User: A tyrosine sits among the strands of this site, beside a loop carrying two prolines. The target is a CopY-family transcriptional repressor from Candidatus Shapirobacteria, possibly just one domain of it, and the binder is a nanobody.

Target: MNCDCHCNGKCKMLGALEQKIMETLWSSPVPLKPSEVLAQIDGGQAYTTVMTVLKRMADKKIVIRKMKNRVYYYQAAQDKCSFASEALDDLFRRLFSSYGGYTVTAFKKIAKKSGFSL

Starting nanobody: QVQLQESGGGLVQAGGSLRLSCAASGRTFSKYEFGWFRQAPGKEREFVAAISRNGGTTKYVDSVKGRFTISRDNSKNTVYLEMNSLKPEDTAVYYCGAEENWPLPVISEIFYDYWGQGTQVTVSS

Predicted structure:
Amino acid sequence: MNCDCHCNGKCKMLGALEQKIMETLWSSPVPLKPSEVLAQIDGGQAYTTVMTVLKRMADKKIVIRKMKNRVYYYQAAQDKCSFASEALDDLFRRLFSSYGGYTVTAFKKIAKKSGFSL
Amino acid sequence: QVQLQESGGGLVQAGGSLRLSCAASGRTFSKYEFGWFRQAPGKEREFVAAISRNGGTTKYVDSVKGRFTISRDNSKNTVYLEMNSLKPEDTAVYYCGAEENWPLPVISEIFYDYWGQGTQVTVSS
């Protein structure tokens, strides 16, 4: 089991560029081609870098791609809430397995400090 | 291939309600996302509502939010558009579209591959 989720809260399914791409795709009402994704992300990325990352994300089934008019279009495979819910479910399962009830105590403390009522 | 037939249109007074149906035949209904689009005279076809193939995600154009509800019934191979609080500006031919490529609702007609013939909705003031 080699998930970084157990290590100092840095468990991420997505790298920094992948996260920016996903935020762009989630906010788009239509599938986007790589040039449209590039135009909306901030960071000076090369077109070929964005294309390579999008293809890798499609291979991992984080996004879906389809060809239309000789160009690939990309859409997130899940909405943001579903994606986050799956990631959190997996994370909490691992935390409960490792730390049991201490996971609940820590969550309550952090939620309160973050302004959430339990 | 899927074939689509809309029904349920008609004349209704402002403030009234209608339910549109889109009956789908042919290939497996559950593989498709469906959308409702409408076209008023002299205007381009515009997005109204869409529902994902698992029924879990919907999208609506802002002008119909809170008034219209899209739904699907896989056992009847039918998509519905419940239209409440109808306004004269809702007058249009309503079209049902289908596509099988995308997991999340798509608001652009260019991504829909199959279309019905349309049903007229007229809202009088």

How do the two meet?

Advisor: Every structure and outcome here comes from prediction, with no experimental check. Numbering runs sequentially along each chain, not by an antibody scheme. The nanobody's CDR3 loop lies across target strand residues I64 to K66, K68 and Y73 to A76, and reaches the flanking loops at P29 to P31 and A77 to D79.

User: Taking the best design so far as the parent sequence each time, what does binder substitution I107L do?

Advisor: Predicted affinity increases, and this mutant becomes the parent sequence. Both residues, in CDR3, rest against target P29 and share a backbone-to-backbone hydrogen bond with it. Leucine branches farther from the backbone and may fit more easily, but the unchanged contacts do not explain the gain.

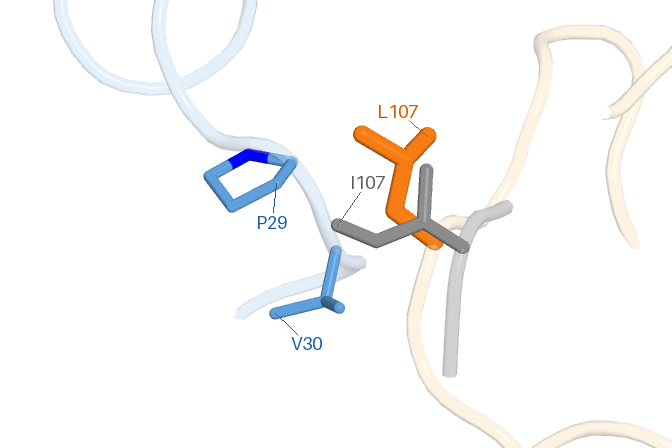
I107L near target P29 and V30, with the old side chain gray, the new one orange and target residues blue. Here and below, any dashes link polar atoms that lie close in one sampled model; the description keeps to bonds found in a majority of the models.

User: What about L104N?

Advisor: It is predicted to be very damaging. Binder L104 in CDR3 hydrogen-bonds through its backbone to target Q75 and lies against Q75, A76, Q78 and D79. The mutant cannot be placed reliably on the target. Polar as those neighbours mostly are, their carbon atoms probably suit leucine better than a small amide.

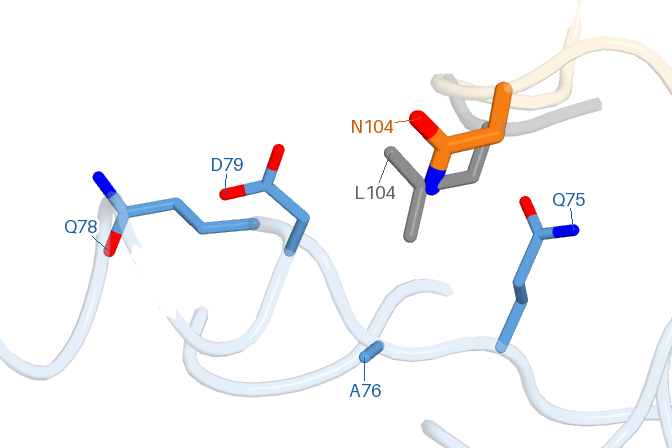
L104N with target Q75, A76, Q78 and D79.

User: And L104K together with F111I?

Advisor: The pair comes out far behind in the prediction, with no dependable binding position. Lysine puts a charge where leucine sat, while isoleucine removes the CDR3 ring that touches target V30, P31, K68 and Y73. Either or both could be responsible.

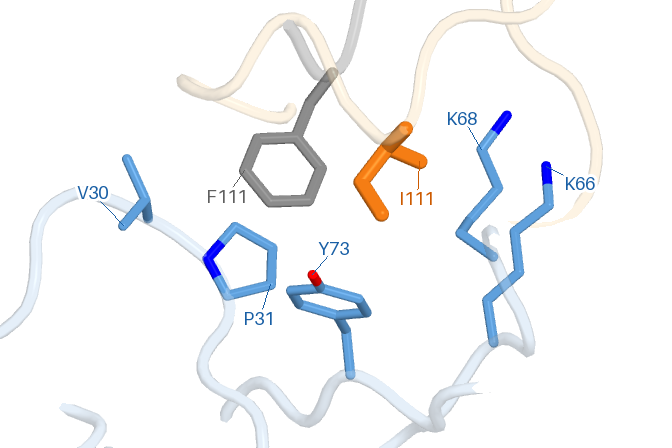
F111I with target V30, P31, K66, K68 and Y73.

User: How does S108Q fare?

Advisor: Predicted affinity decreases sharply. Binder S108 only grazes target V30, yet with glutamine the complex becomes uncertain. So light a contact explains little; perhaps the longer side chain disturbs the shape of CDR3.

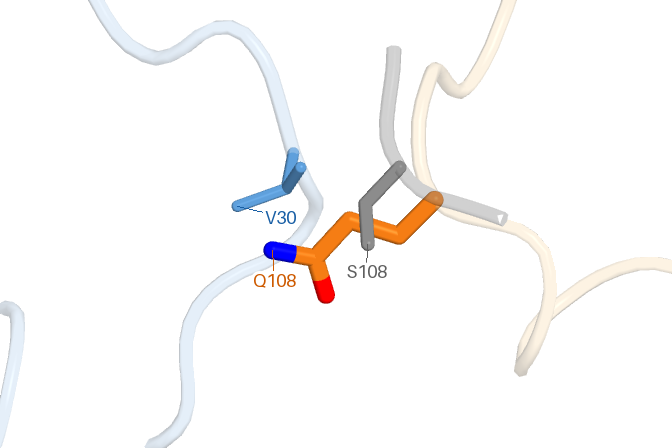
S108Q beside target V30.

User: What happens with F111H?

Advisor: The modelled interface deteriorates. Histidine keeps target V30 but loses P31, K68 and Y73, and a new hydrogen bond from binder T57 to target D79 does not compensate. A smaller, more polar ring seems a poor match for this largely nonpolar patch.

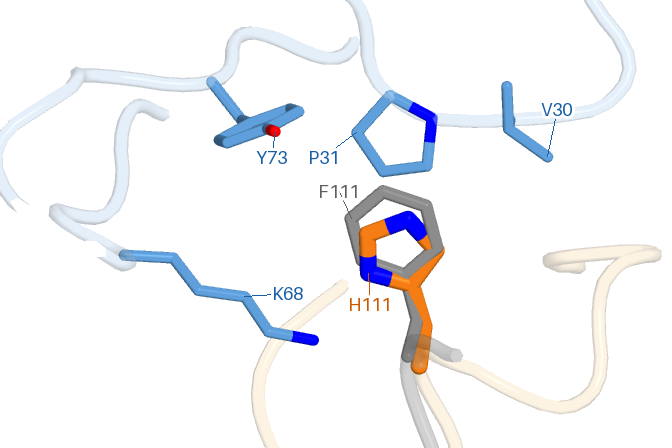
F111H with target V30, P31, K68 and Y73.

User: Suppose N101K is combined with L107Y?

Advisor: That is expected to hurt badly. In the parent sequence, CDR3 residue N101 touches target K66 and L107 touches P29; the mutant finds no convincing arrangement. Lysine might repel K66, or tyrosine might crowd P29, but the effects cannot be separated.

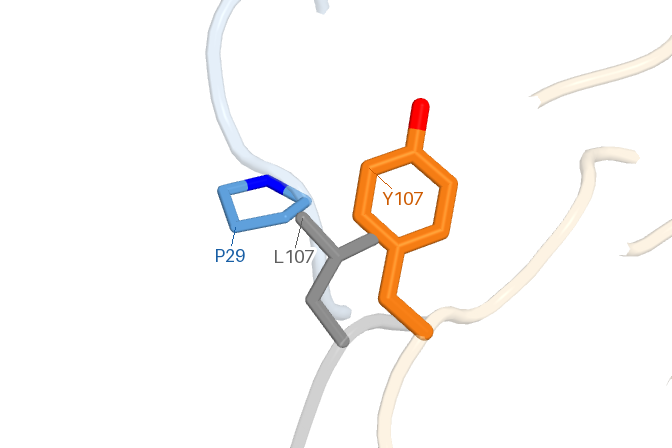
L107Y beside target P29.

User: What does L104D give?

Advisor: A large decrease in predicted affinity. The leucine's contacts along target Q75 to D79 give way to an uncertain placement. As with asparagine, nonpolar surface is lost, and the negative charge may also be unwelcome near D79.

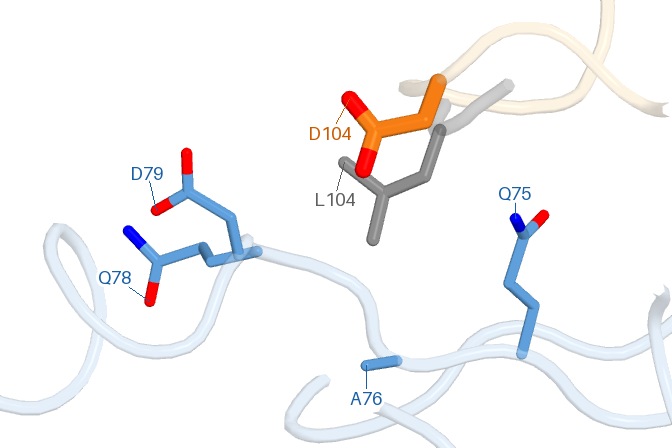
L104D with target Q75, A76, Q78 and D79.

User: And N101G?

Advisor: It is predicted to be tolerated, with no clear gain, so the parent sequence stays. Glycine only brushes target I64 and K66, while binder E100 gains a backbone hydrogen bond to K66. The asparagine side chain appears dispensable, perhaps because that bond offsets its loss.

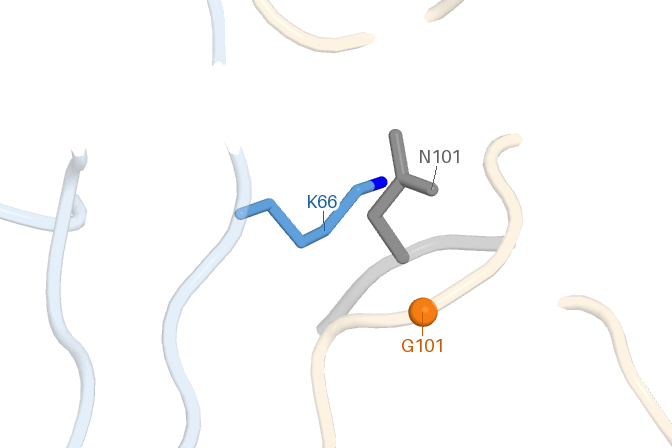
N101G beside target K66.

User: How about N101Y with W102V?

Advisor: This mutant falls far behind in the prediction and has no well-defined position on the target. Binder W102 in CDR3 normally spreads over target P31, I64 to K66 and Y73 to Q75. Valine could hardly cover that surface, though the bulky tyrosine next door may share the blame.

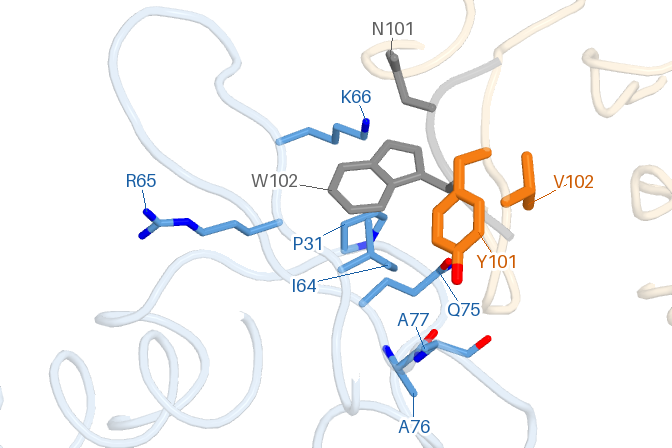
W102V and N101Y laid onto the parent sequence's pose, with target P31, I64, R65, K66 and Q75 to A77.

User: What is the effect of P105Y?

Advisor: It is expected to hurt greatly. Binder P105 makes only glancing contact with target P29 and Q75, but with tyrosine the docking becomes unreliable. Proline restricts the backbone, so it may hold CDR3 in shape; the large ring may also lack room.

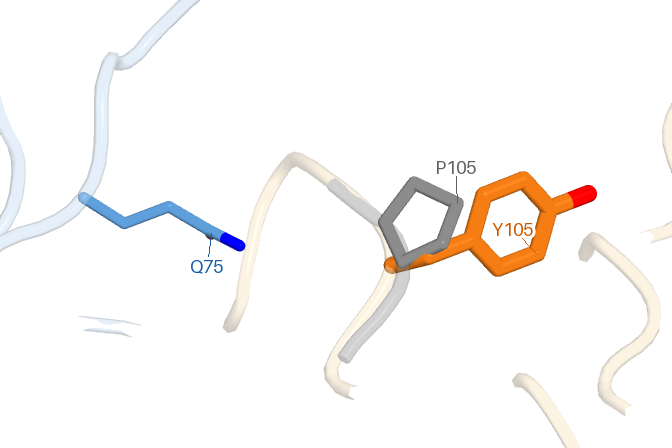
P105Y beside target Q75.

User: And W102I plus P103N?

Advisor: Predicted affinity decreases steeply, and no trustworthy complex emerges. The mutant gives up both the broad tryptophan ring and the rigid CDR3 proline that sits against target I64 and A77. Coverage and loop shape may both suffer, in unknown proportions.

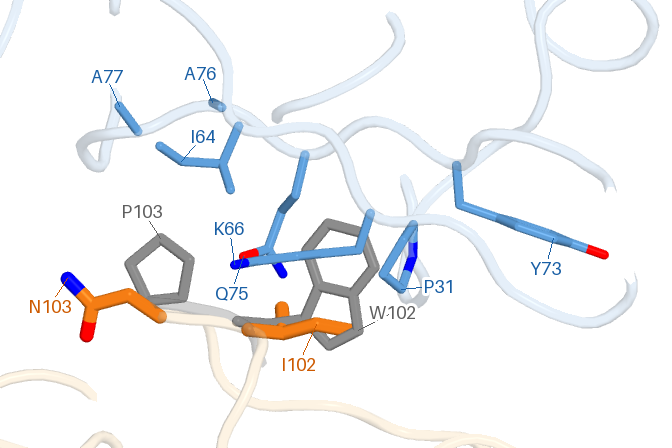
W102I and P103N laid onto the parent sequence's pose, with target P31, I64, K66, Y73 and Q75 to A77.

User: Where does F111L land?

Advisor: Far behind in the prediction. Like histidine, leucine retains only target V30. Binder W102 also loses target R65, and binder I110 loses its backbone hydrogen bond to K68. Being hydrophobic is apparently not enough here: phenylalanine's size and flat face seem to matter.

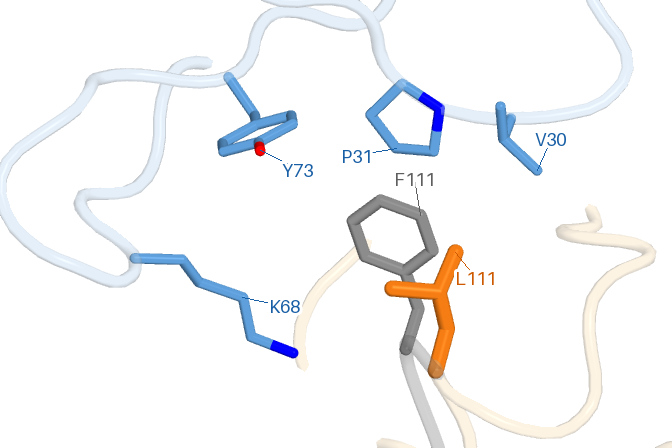
F111L with target V30, P31, K68 and Y73.

User: What do T57I and I110E do together?

Advisor: The modelled interface improves, and both enter the parent sequence. In CDR2, T57 only skims target D79, whereas isoleucine settles against it. In CDR3, E110 keeps the backbone hydrogen bond to target K68, although W102 loses R65. Closer packing may help, as may a negative charge in the lysine's vicinity, but no salt bridge is seen and neither substitution can be credited alone.

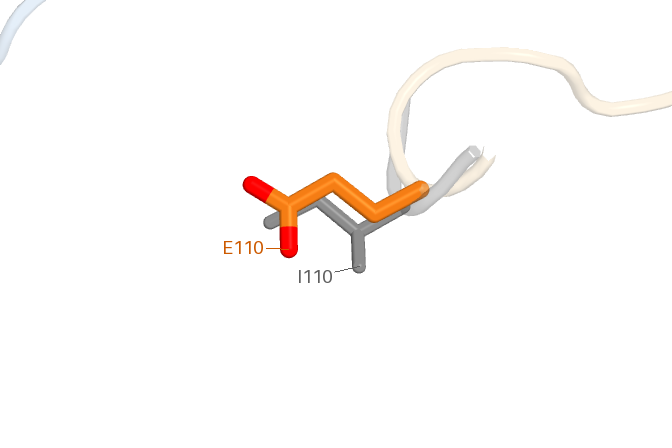
I110E, with no target residue close enough to be drawn.

User: What about Y32F?

Advisor: Predicted affinity is essentially unchanged, and the substitution is not kept. Neither ring at this CDR1 position makes steady contact with the target, which probably explains why the hydroxyl matters so little.

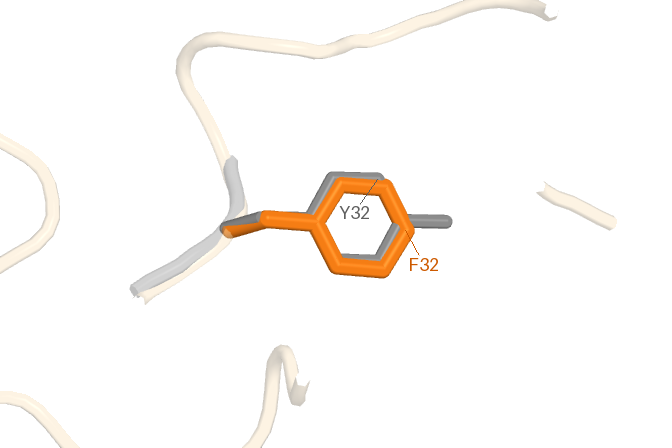
Y32F, with no target residue close enough to be drawn.

User: And N101F with L104N?

Advisor: The modelled interface deteriorates severely. Phenylalanine touches target I64 and R65 as well as K66. N104 keeps its contact and backbone hydrogen bond with Q75 and adds a hydrogen bond to the A76 backbone, but no longer packs against A76, Q78 or D79. Binder P103 gains Q75, while W102 loses I64 and E110 its bond to K68. The result agrees with L104N alone, though phenylalanine may contribute too.

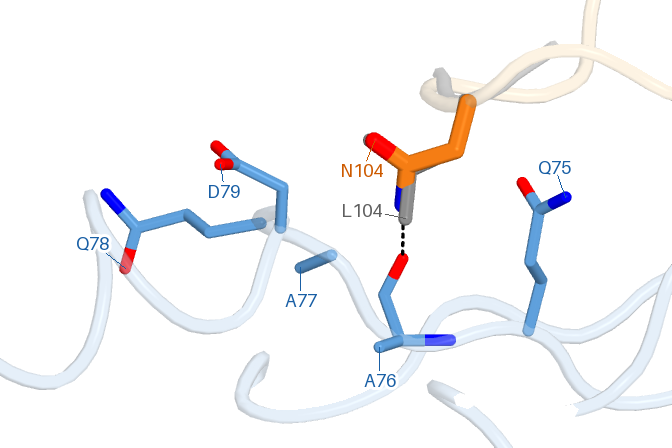
L104N with target Q75 to D79.

User: What does N54S do?

Advisor: It comes out about level in the prediction and is not carried forward. Both residues are small and polar, and neither steadily touches the target from this CDR2 position.

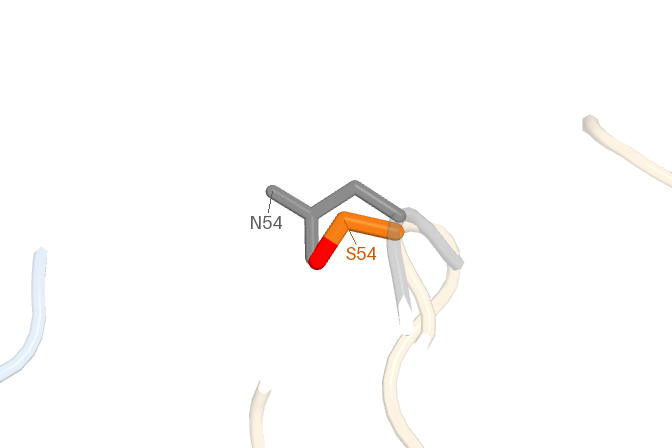
N54S, with no target residue close enough to be drawn.

User: Which design is best overall?

Advisor: The one carrying T57I, I107L and I110E. It comes out far ahead of the starting nanobody in the prediction, with moderate confidence in the modelled interface.

Final nanobody: QVQLQESGGGLVQAGGSLRLSCAASGRTFSKYEFGWFRQAPGKEREFVAAISRNGGITKYVDSVKGRFTISRDNSKNTVYLEMNSLKPEDTAVYYCGAEENWPLPVLSEEFYDYWGQGTQVTVSS

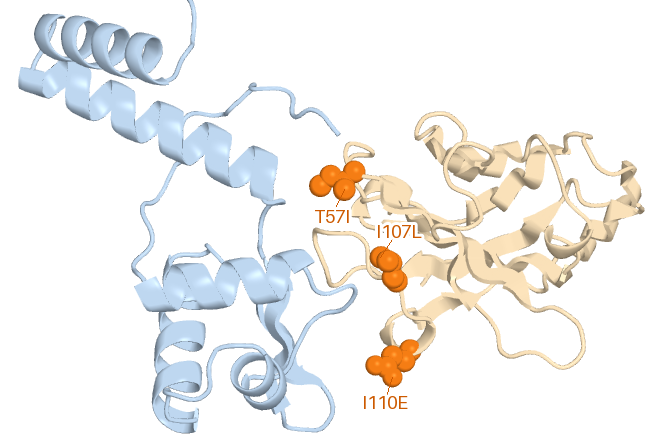
The final complex, with the target pale blue, the binder pale orange and side chains that differ from the start as orange spheres.

User: So what does this target want from a binder?

Advisor: The predictions favor a CDR3 that presents well-fitted nonpolar side chains. Binder W102 makes the broadest contact, over target P31, I64, K66 and Y73 to Q75, although it is only ever replaced alongside another substitution. Position 104 favors leucine against target Q75 to D79, and 111 favors phenylalanine against V30, P31, K68 and Y73. At 107, leucine is preferred to isoleucine beside P29.

Backbone hydrogen bonds link binder positions 104, 107 and 110 to target Q75, P29 and K68. I57 and E110 are favored as a pair, while binder positions 32, 54 and 101 accept phenylalanine, serine and glycine respectively.

The predictions argue against polar or charged residues at 104, smaller side chains at 111, and bulkier replacements for P105 or S108, which seem to matter despite their light contact with the target.